Side-chain replacements in a nanobody modelled against a putative Se/S carrier domain

A helical surface that mixes alanine, isoleucine and leucine with charged side chains sets a binder two chemical tasks: to cover the nonpolar groups closely, and to leave each charge either paired or in water. The site considered here is such a surface, on a putative Se/S carrier protein-like domain-containing protein from Sporomusaceae. All structures and outcomes below are computed predictions, and none has been checked by experiment.

Target sequence, which may be one domain of the protein: MTAGVKSSGTEHYDWLISFASVHQAIKAEKILVQAGIKVTAMPTPREIDISCGQCLLIAAGDEAAAFKLFAAGQVRWAKLYRRTLAQGPGGPVKIYERVSENTQL

Starting nanobody: DVQLVESGGGLVQAGGSLRLSCAASGFTMKTPLEYWGRQAPGKGREWVSGIFVRLGITAYASSVKGRFTISRDNAKNTLYLQMNNLKPEDTALYYCARLVYDGGWYDYWGQGTQVTVSS

Computed backbone of the complex, before any changes:
Amino acid sequence: MTAGVKSSGTEHYDWLISFASVHQAIKAEKILVQAGIKVTAMPTPREIDISCGQCLLIAAGDEAAAFKLFAAGQVRWAKLYRRTLAQGPGGPVKIYERVSENTQL
Amino acid sequence: DVQLVESGGGLVQAGGSLRLSCAASGFTMKTPLEYWGRQAPGKGREWVSGIFVRLGITAYASSVKGRFTISRDNAKNTLYLQMNNLKPEDTALYYCARLVYDGGWYDYWGQGTQVTVSS
Repeated sequence: MTAGVKSSGTEHYDWLISFASVHQAIKAEKILVQAGIKVTAMPTPREIDISCGQCLLIAAGDEAAAFKLFAAGQVRWAKLYRRTLAQGPGGPVKIYERVSENTQL
Repeated sequence: DVQLVESGGGLVQAGGSLRLSCAASGFTMKTPLEYWGRQAPGKGREWVSGIFVRLGITAYASSVKGRFTISRDNAKNTLYLQMNNLKPEDTALYYCARLVYDGGWYDYWGQGTQVTVSS
């Protein structure tokens, strides 16, 4: 059997974060922007089934600081996904792996 | 070099007050969060209060909300913690800290100032 596509551990990923509400996403974005963390707001991707609300995308390496800032700001984040670029039959595709879920919602 | 120096700790009776100060020097980089933590003997570090100076947002642990007030004197680059109605469970080493970006994310801590609340 041929081995499938294998990602080497740390290569080319970022983080997608969902929130309890749009209000919480806006609050999180303000906190990240004032800290100088590059953040992209986007609708929840179709790849994770439900495309309601707003998510934030941040670079790998910023997550520890981001979550410290969220804790200090009492931001109610919901789910954390690792987003990677993989090769699909029609070219590059984005893969979302849920890594964590905030149980304090 | 960066430095954080706490002062204002001491021994106080339950119900009393103390004001802690944290003098900062040498910080030229972005500091999005300044905060107080504490560590009681034999326990882990506990976050107490923080301030997002640029946004004007303050936050408090539930155990101290309503009794403690964080503030900042920008001219003196000094962070304060006013602690009122102190309880024996507030006994701890209190330290200030900064989350900064300088080619990477770093937390800097002072050495701390001891607060002891007797019953």

Numbering is sequential along each chain and follows no antibody scheme. Residues belong to the binder unless identified as the target's. Each mutant is made from and compared with the working design, the highest-ranked sequence up to that point.

W105Y+D107Y changes two residues of CDR3. W105 lies against target A35, I37 and A65 and hydrogen-bonds to target D62, while D107 forms a salt bridge with target K68. The mutant ranks far lower than the start and cannot be placed reliably on the target. Tyrosine offers less surface than tryptophan and lacks the charge of aspartate, and either loss could be responsible.

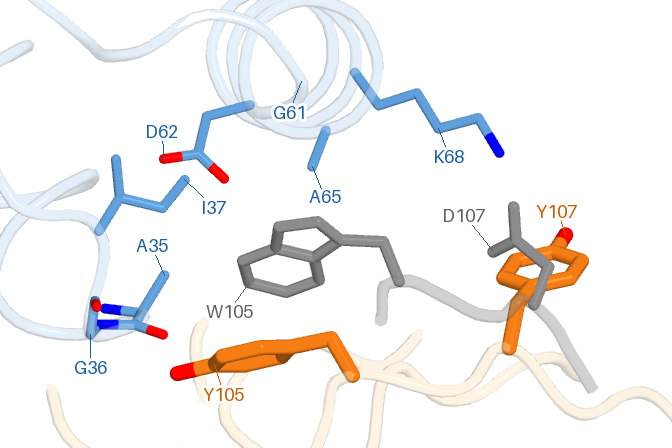
W105Y+D107Y is overlaid on the earlier pose near target I37, D62 and K68, with old side chains gray, new ones orange and target residues blue. Here and below, any dashes link polar atoms that lie close in one sampled model; only those that persist from model to model count as bonds in the text.

P32R+L55I spans CDR1 and CDR2. P32 touches target A35 and L69 and makes a backbone hydrogen bond to target Q34; L55 rests on target I31 and Q34. This pair ranks far lower, with no dependable model of the complex. Arginine may fit poorly where a compact, rigid proline sits, and isoleucine moves a branch toward the backbone.

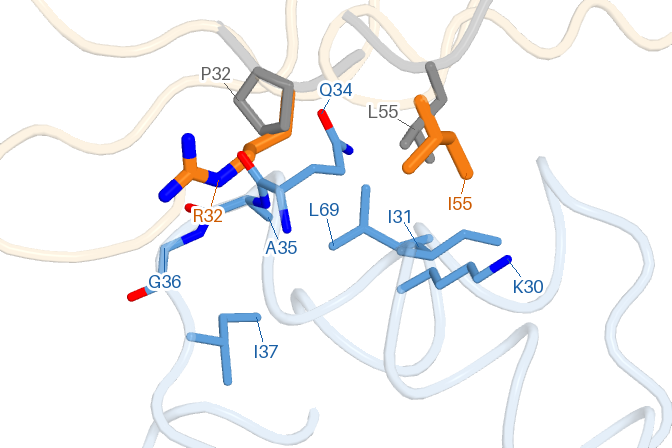
P32R+L55I is overlaid on the earlier pose near target I31, Q34 and A35.

In P32L+L55N+D107S, the same proline and leucine change along with the aspartate that pairs with target K68. The result ranks far lower, and its orientation is uncertain. Loop rigidity, a nonpolar contact and a salt bridge are plausibly all weakened at once.

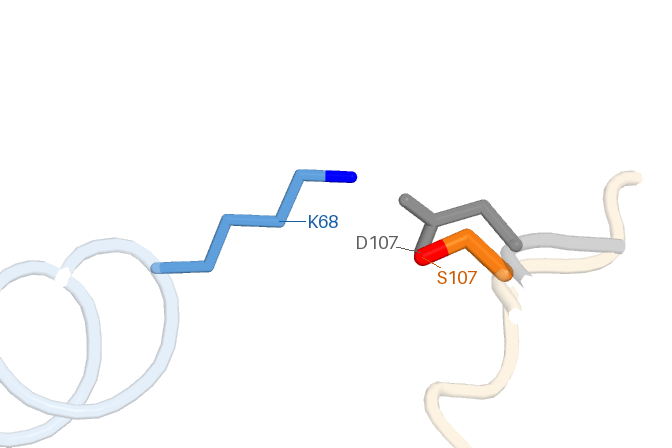
D107S is overlaid on the earlier pose beside target K68.

F52I+D107E replaces the CDR2 phenylalanine that covers target I31, L69, A72 and G73, and lengthens the acid facing target K68. The mutant ranks higher and becomes the working design. I52 retains those contacts except for target G73, and E107 both pairs with and lies along target K68. L33 shifts from target L69 to target K68, I57 reaches target I31, and A59 meets target Q74. The smaller residue at 52 may let its neighbors settle closer, although the longer acid could also contribute.

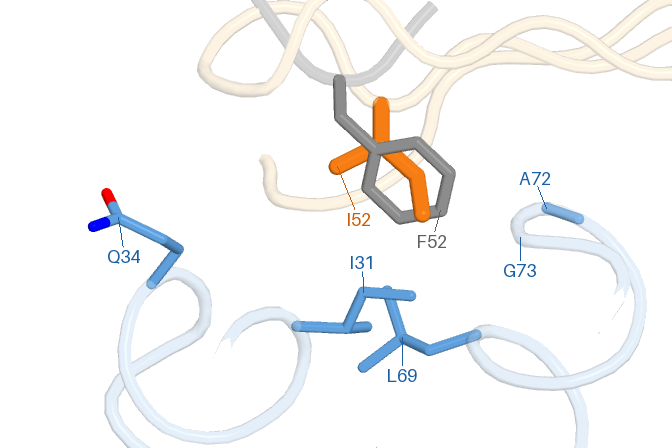
F52I is shown with target I31, L69, A72 and G73.

T58N+L99D+W105L alters a CDR2 threonine that only grazes target A72 and Q74, the CDR3 leucine against target A65 and K68, and the tryptophan on target I37, A65 and D62. It ranks far lower than the new working design, and no trustworthy pose emerges. Likely costs are a carboxylate in a nonpolar contact and the loss of the indole with its hydrogen bond.

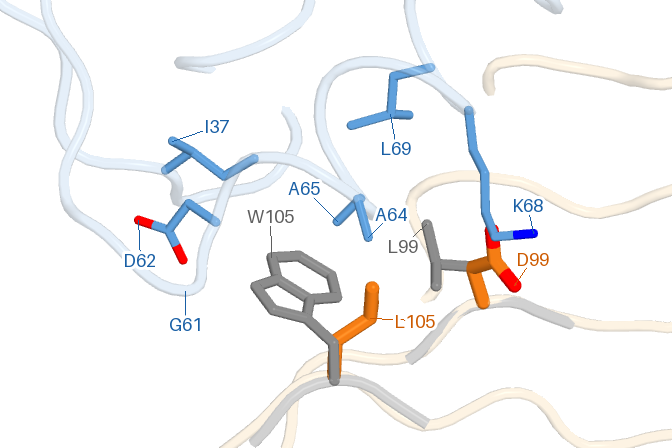
L99D+W105L is overlaid on the earlier pose near target I37, D62 and A65.

A59R+L99K puts positive charges at CDR2 A59, which touches target A72 and Q74, and at L99, next to target A65 and K68. The combination ranks far lower and leaves the binding geometry unresolved. Repulsion from target K68 is a reasonable explanation, as is the cost of stripping water from either new charge.

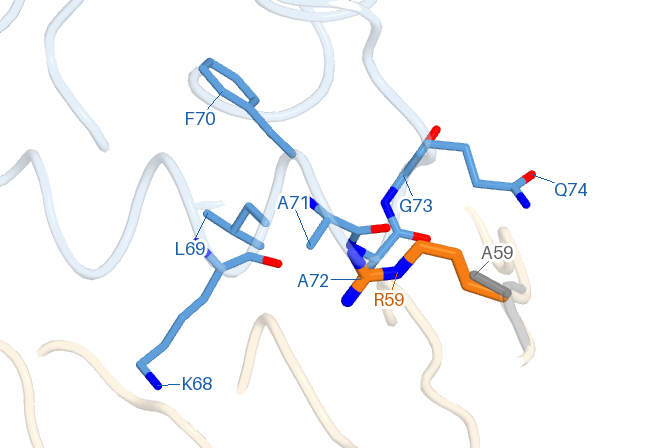
A59R is overlaid on the earlier pose near target A72 and Q74.

Three CDR2 residues change in I52T+L55T+I57Q. All contact target I31, with I52 also on target L69 and A72, and L55 on target K30 and Q34. This mutant ranks far lower and has no well-defined placement. The three aliphatic side chains probably act as one nonpolar patch, which hydroxyl and amide groups would reproduce poorly.

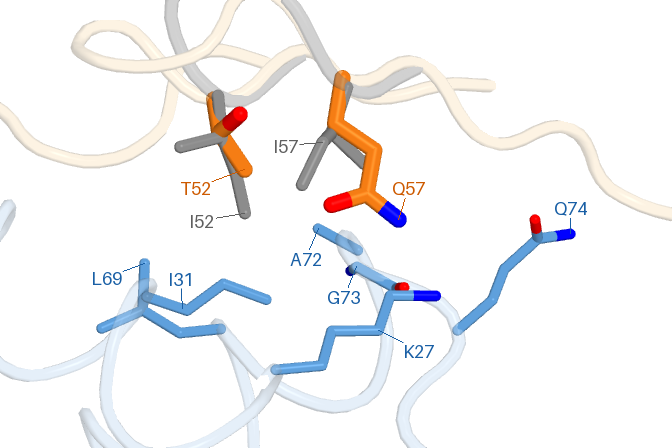
I52T+I57Q is overlaid on the earlier pose near target I31, L69 and A72.

A59T+E107W enlarges the alanine beside target A72 and Q74 and exchanges the acidic partner of target K68 for an indole. It ranks far lower, without a reliable set of contacts. Tryptophan cannot form the salt bridge, which may explain the drop, but an effect of the threonine cannot be excluded.

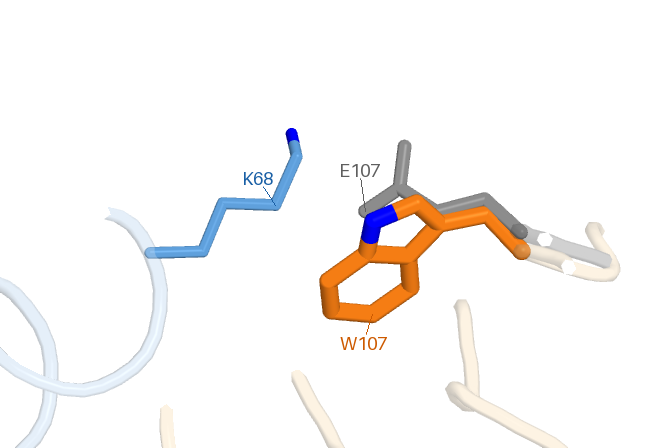
E107W is overlaid on the earlier pose beside target K68.

L33N+T58R involves the CDR1 leucine lying on target K68 and A72, and the threonine at the margin near target A72 and Q74. The mutant ranks far lower, and where it sits is unclear. Asparagine is close to leucine in size, so any cost at 33 more likely reflects polarity; the added arginine is a second candidate.

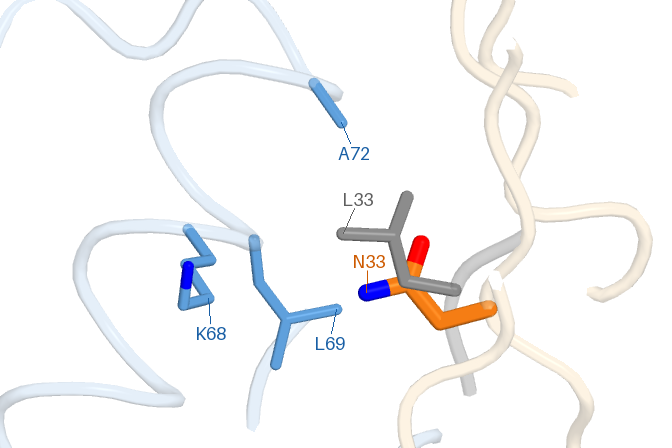
L33N is overlaid on the earlier pose near target K68 and A72.

P32W+A59V adds bulk at two small residues, P32 on target A35 and A59 on target A72 and Q74. Together they rank far lower and yield no convincing complex. An indole may not fit the space of the proline, or the branched valine may crowd its neighbors.

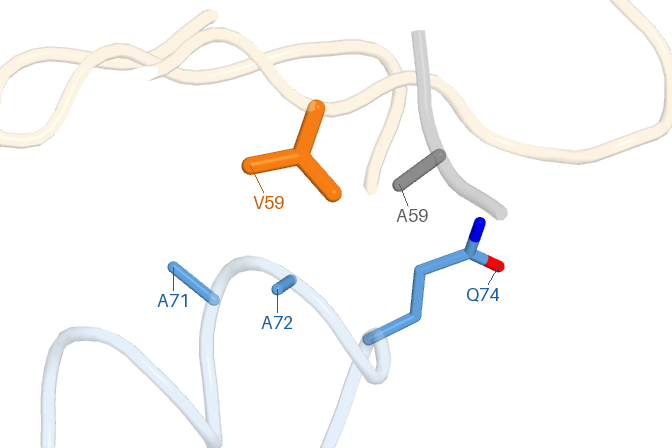
A59V is shown with target A71, A72 and Q74.

K30W+L99M changes the binder's own K30, a CDR1 residue that brushes target A35 and G36, and the leucine against target A65 and K68. This mutant ranks far lower, and its pose is too uncertain to show why. Flexible methionine might fill the leucine's space less well, or tryptophan might disturb CDR1.

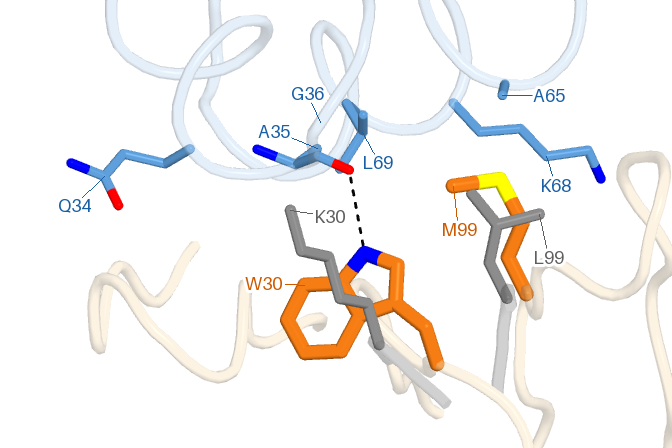
K30W+L99M is shown with target A35, G36, A65 and K68.

I52L+L55K substitutes an isomer for the isoleucine on target I31, L69 and A72, and lysine for the leucine on target K30, I31 and Q34. The pair ranks far lower, with no settled orientation. A new positive charge beside target K30 is a likely liability, so little can be concluded about leucine at 52 alone.

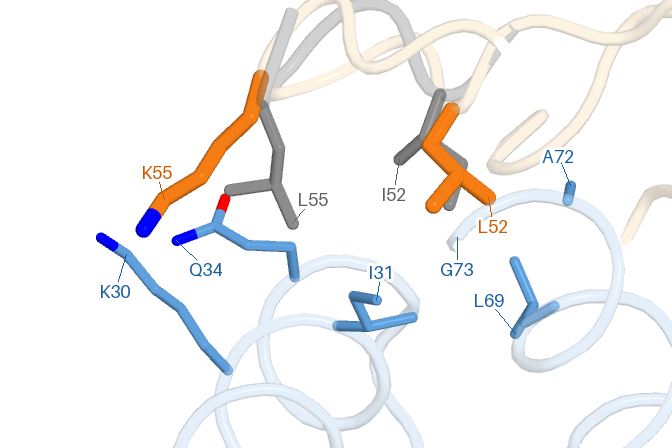
I52L+L55K is overlaid on the earlier pose near target K30, I31 and Q34.

L33W+R54L+L55Y puts aromatic rings in place of L33, on target K68 and A72, and L55, on target K30, I31 and Q34. It also removes a CDR2 arginine that skims target Q34. The mutant ranks far lower and is not placed with any certainty. The rings may be too large for contacts that leucine already fills.

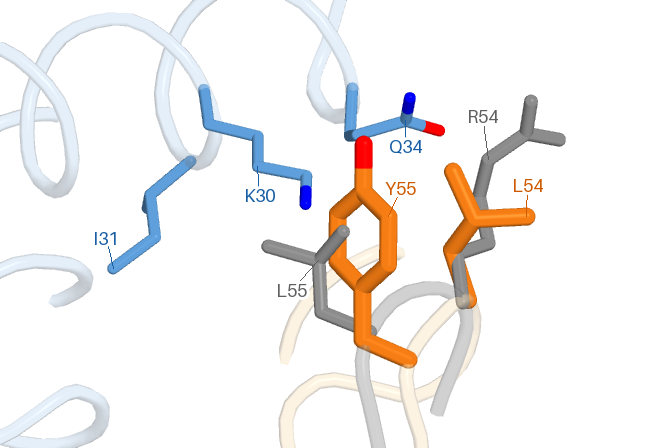
R54L+L55Y is overlaid on the earlier pose near target K30, I31 and Q34.

R54N+A59Y+E107D changes that same arginine, the alanine against target A72 and Q74, and the glutamate paired with target K68. It ranks higher, and all three replacements pass into the working design. N54 remains marginal to target Q34, Y59 lies on target A72, and the restored D107 keeps the salt bridge. Framework W47 gains a contact with target K68 as L99 loses one. Position 59 evidently has room for a ring, which may cover the target alanine well, but the gain cannot be assigned to one replacement.

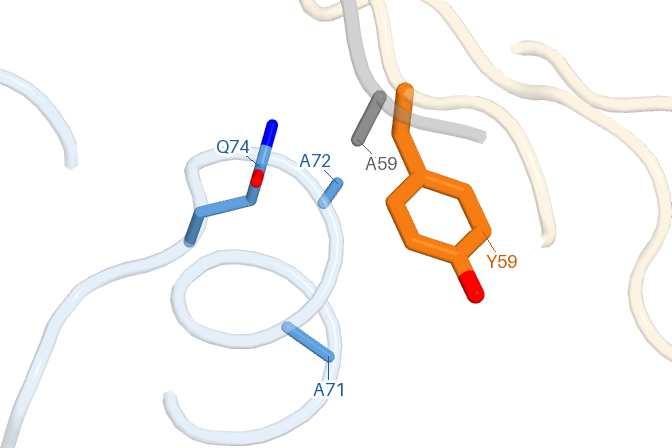
A59Y is shown with target A71, A72 and Q74.

In N54E+L99I, an acid replaces the asparagine at the edge of target Q34, and the leucine on target A65 becomes its isomer. The mutant ranks far lower. E54 still hardly reaches target Q34, I99 touches target A65 and L69, and Y106 gains a contact with target K6. These contacts do not explain the drop; an unfavorable charge at 54 or strain from branching at 99 is possible.

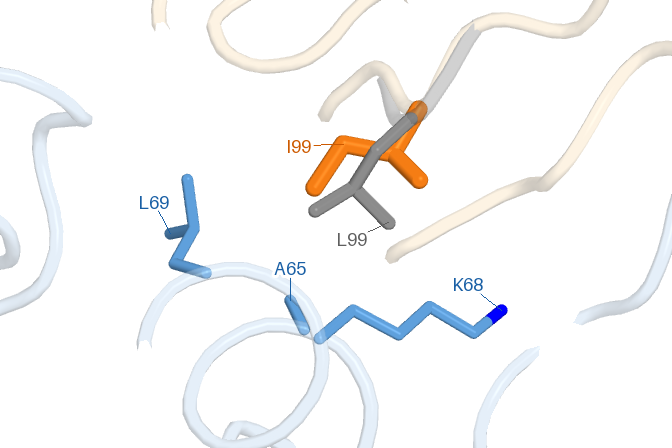
L99I is shown near target A65, K68 and L69, with the earlier binder overlaid on the new pose.

K30E+L55Y reverses the charge of binder K30, loosely adjacent to target Q34, A35 and G36, and replaces the leucine on target K30, I31 and Q34. The result ranks far lower and lacks a credible pose. Both mutants containing Y55 fare alike, which suggests that the ring fits poorly, though neither isolates it.

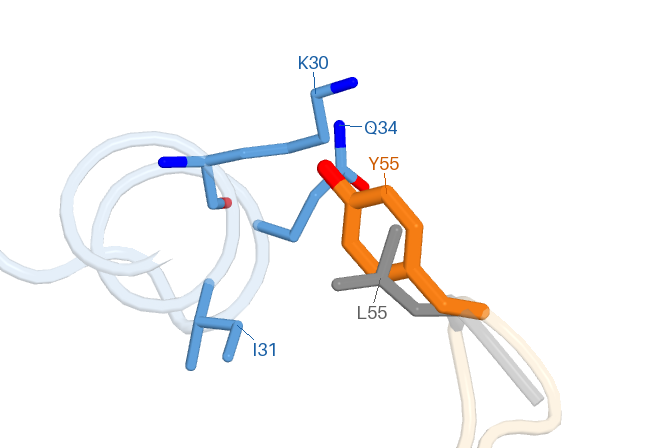
L55Y is overlaid on the earlier pose near target K30, I31 and Q34.

N54G+Y101R removes the side chain that grazes target Q34 and replaces a CDR3 tyrosine with no consistent target contact. This mutant ranks higher and becomes the working design. G54 stays peripheral, while R101 forms a salt bridge with target D62, which also keeps its hydrogen bond from W105. The new charge pair is the likeliest reason, although glycine may also relax CDR2.

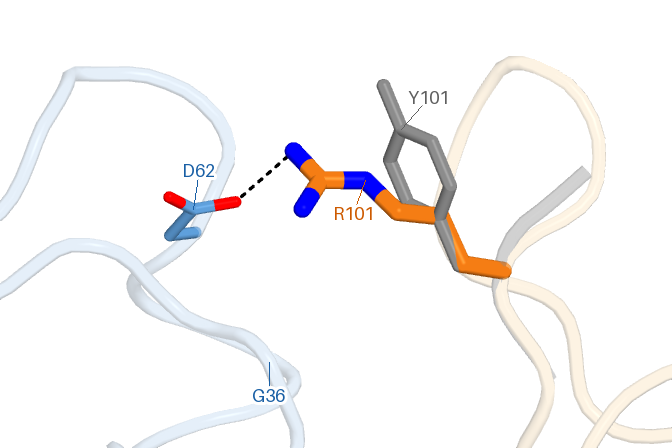
Y101R is shown with target G36 and D62.

That mutant is the best of the series. It ranks far higher than the start, and its interface is predicted with confidence. Its net replacements are F52I+R54G+A59Y+Y101R, position 107 having returned to aspartate.

Final nanobody: DVQLVESGGGLVQAGGSLRLSCAASGFTMKTPLEYWGRQAPGKGREWVSGIIVGLGITYYASSVKGRFTISRDNAKNTLYLQMNNLKPEDTALYYCARLVRDGGWYDYWGQGTQVTVSS

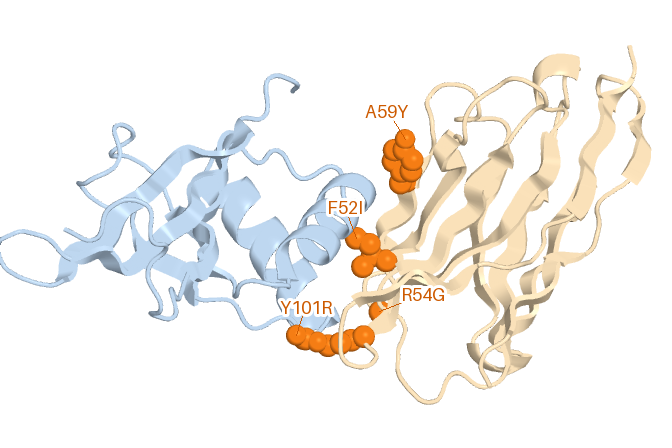
The whole final complex is shown with the target pale blue, the binder pale orange and the side chains that differ from the start as orange spheres.

Against this target, the predictions favor a closely fitted nonpolar surface flanked by complementary charges. Aliphatic I52, L55 and I57 gather on target I31; L33, W47, I52 and Y59 surround target A72; compact P32 meets target A35; and L99 and W105 cover target A65, with the indole extending to target I37. Target D62 is best served by a hydrogen bond from W105 together with a salt bridge from R101, and target K68 by an acid at 107, either aspartate or glutamate. Position 54 makes little contact and accepts a small neutral residue.

The predictions disfavor mutants that put polar or charged groups into the nonpolar contacts, enlarge 32, 33 or 55, replace W105, or remove the acid at 107. Nonpolar character alone may not suffice, since mutants carrying L55I, L99I or L99M also rank far lower. Because every mutant combines replacements, these preferences are inferences from the series as a whole, best supported where a position changes repeatedly.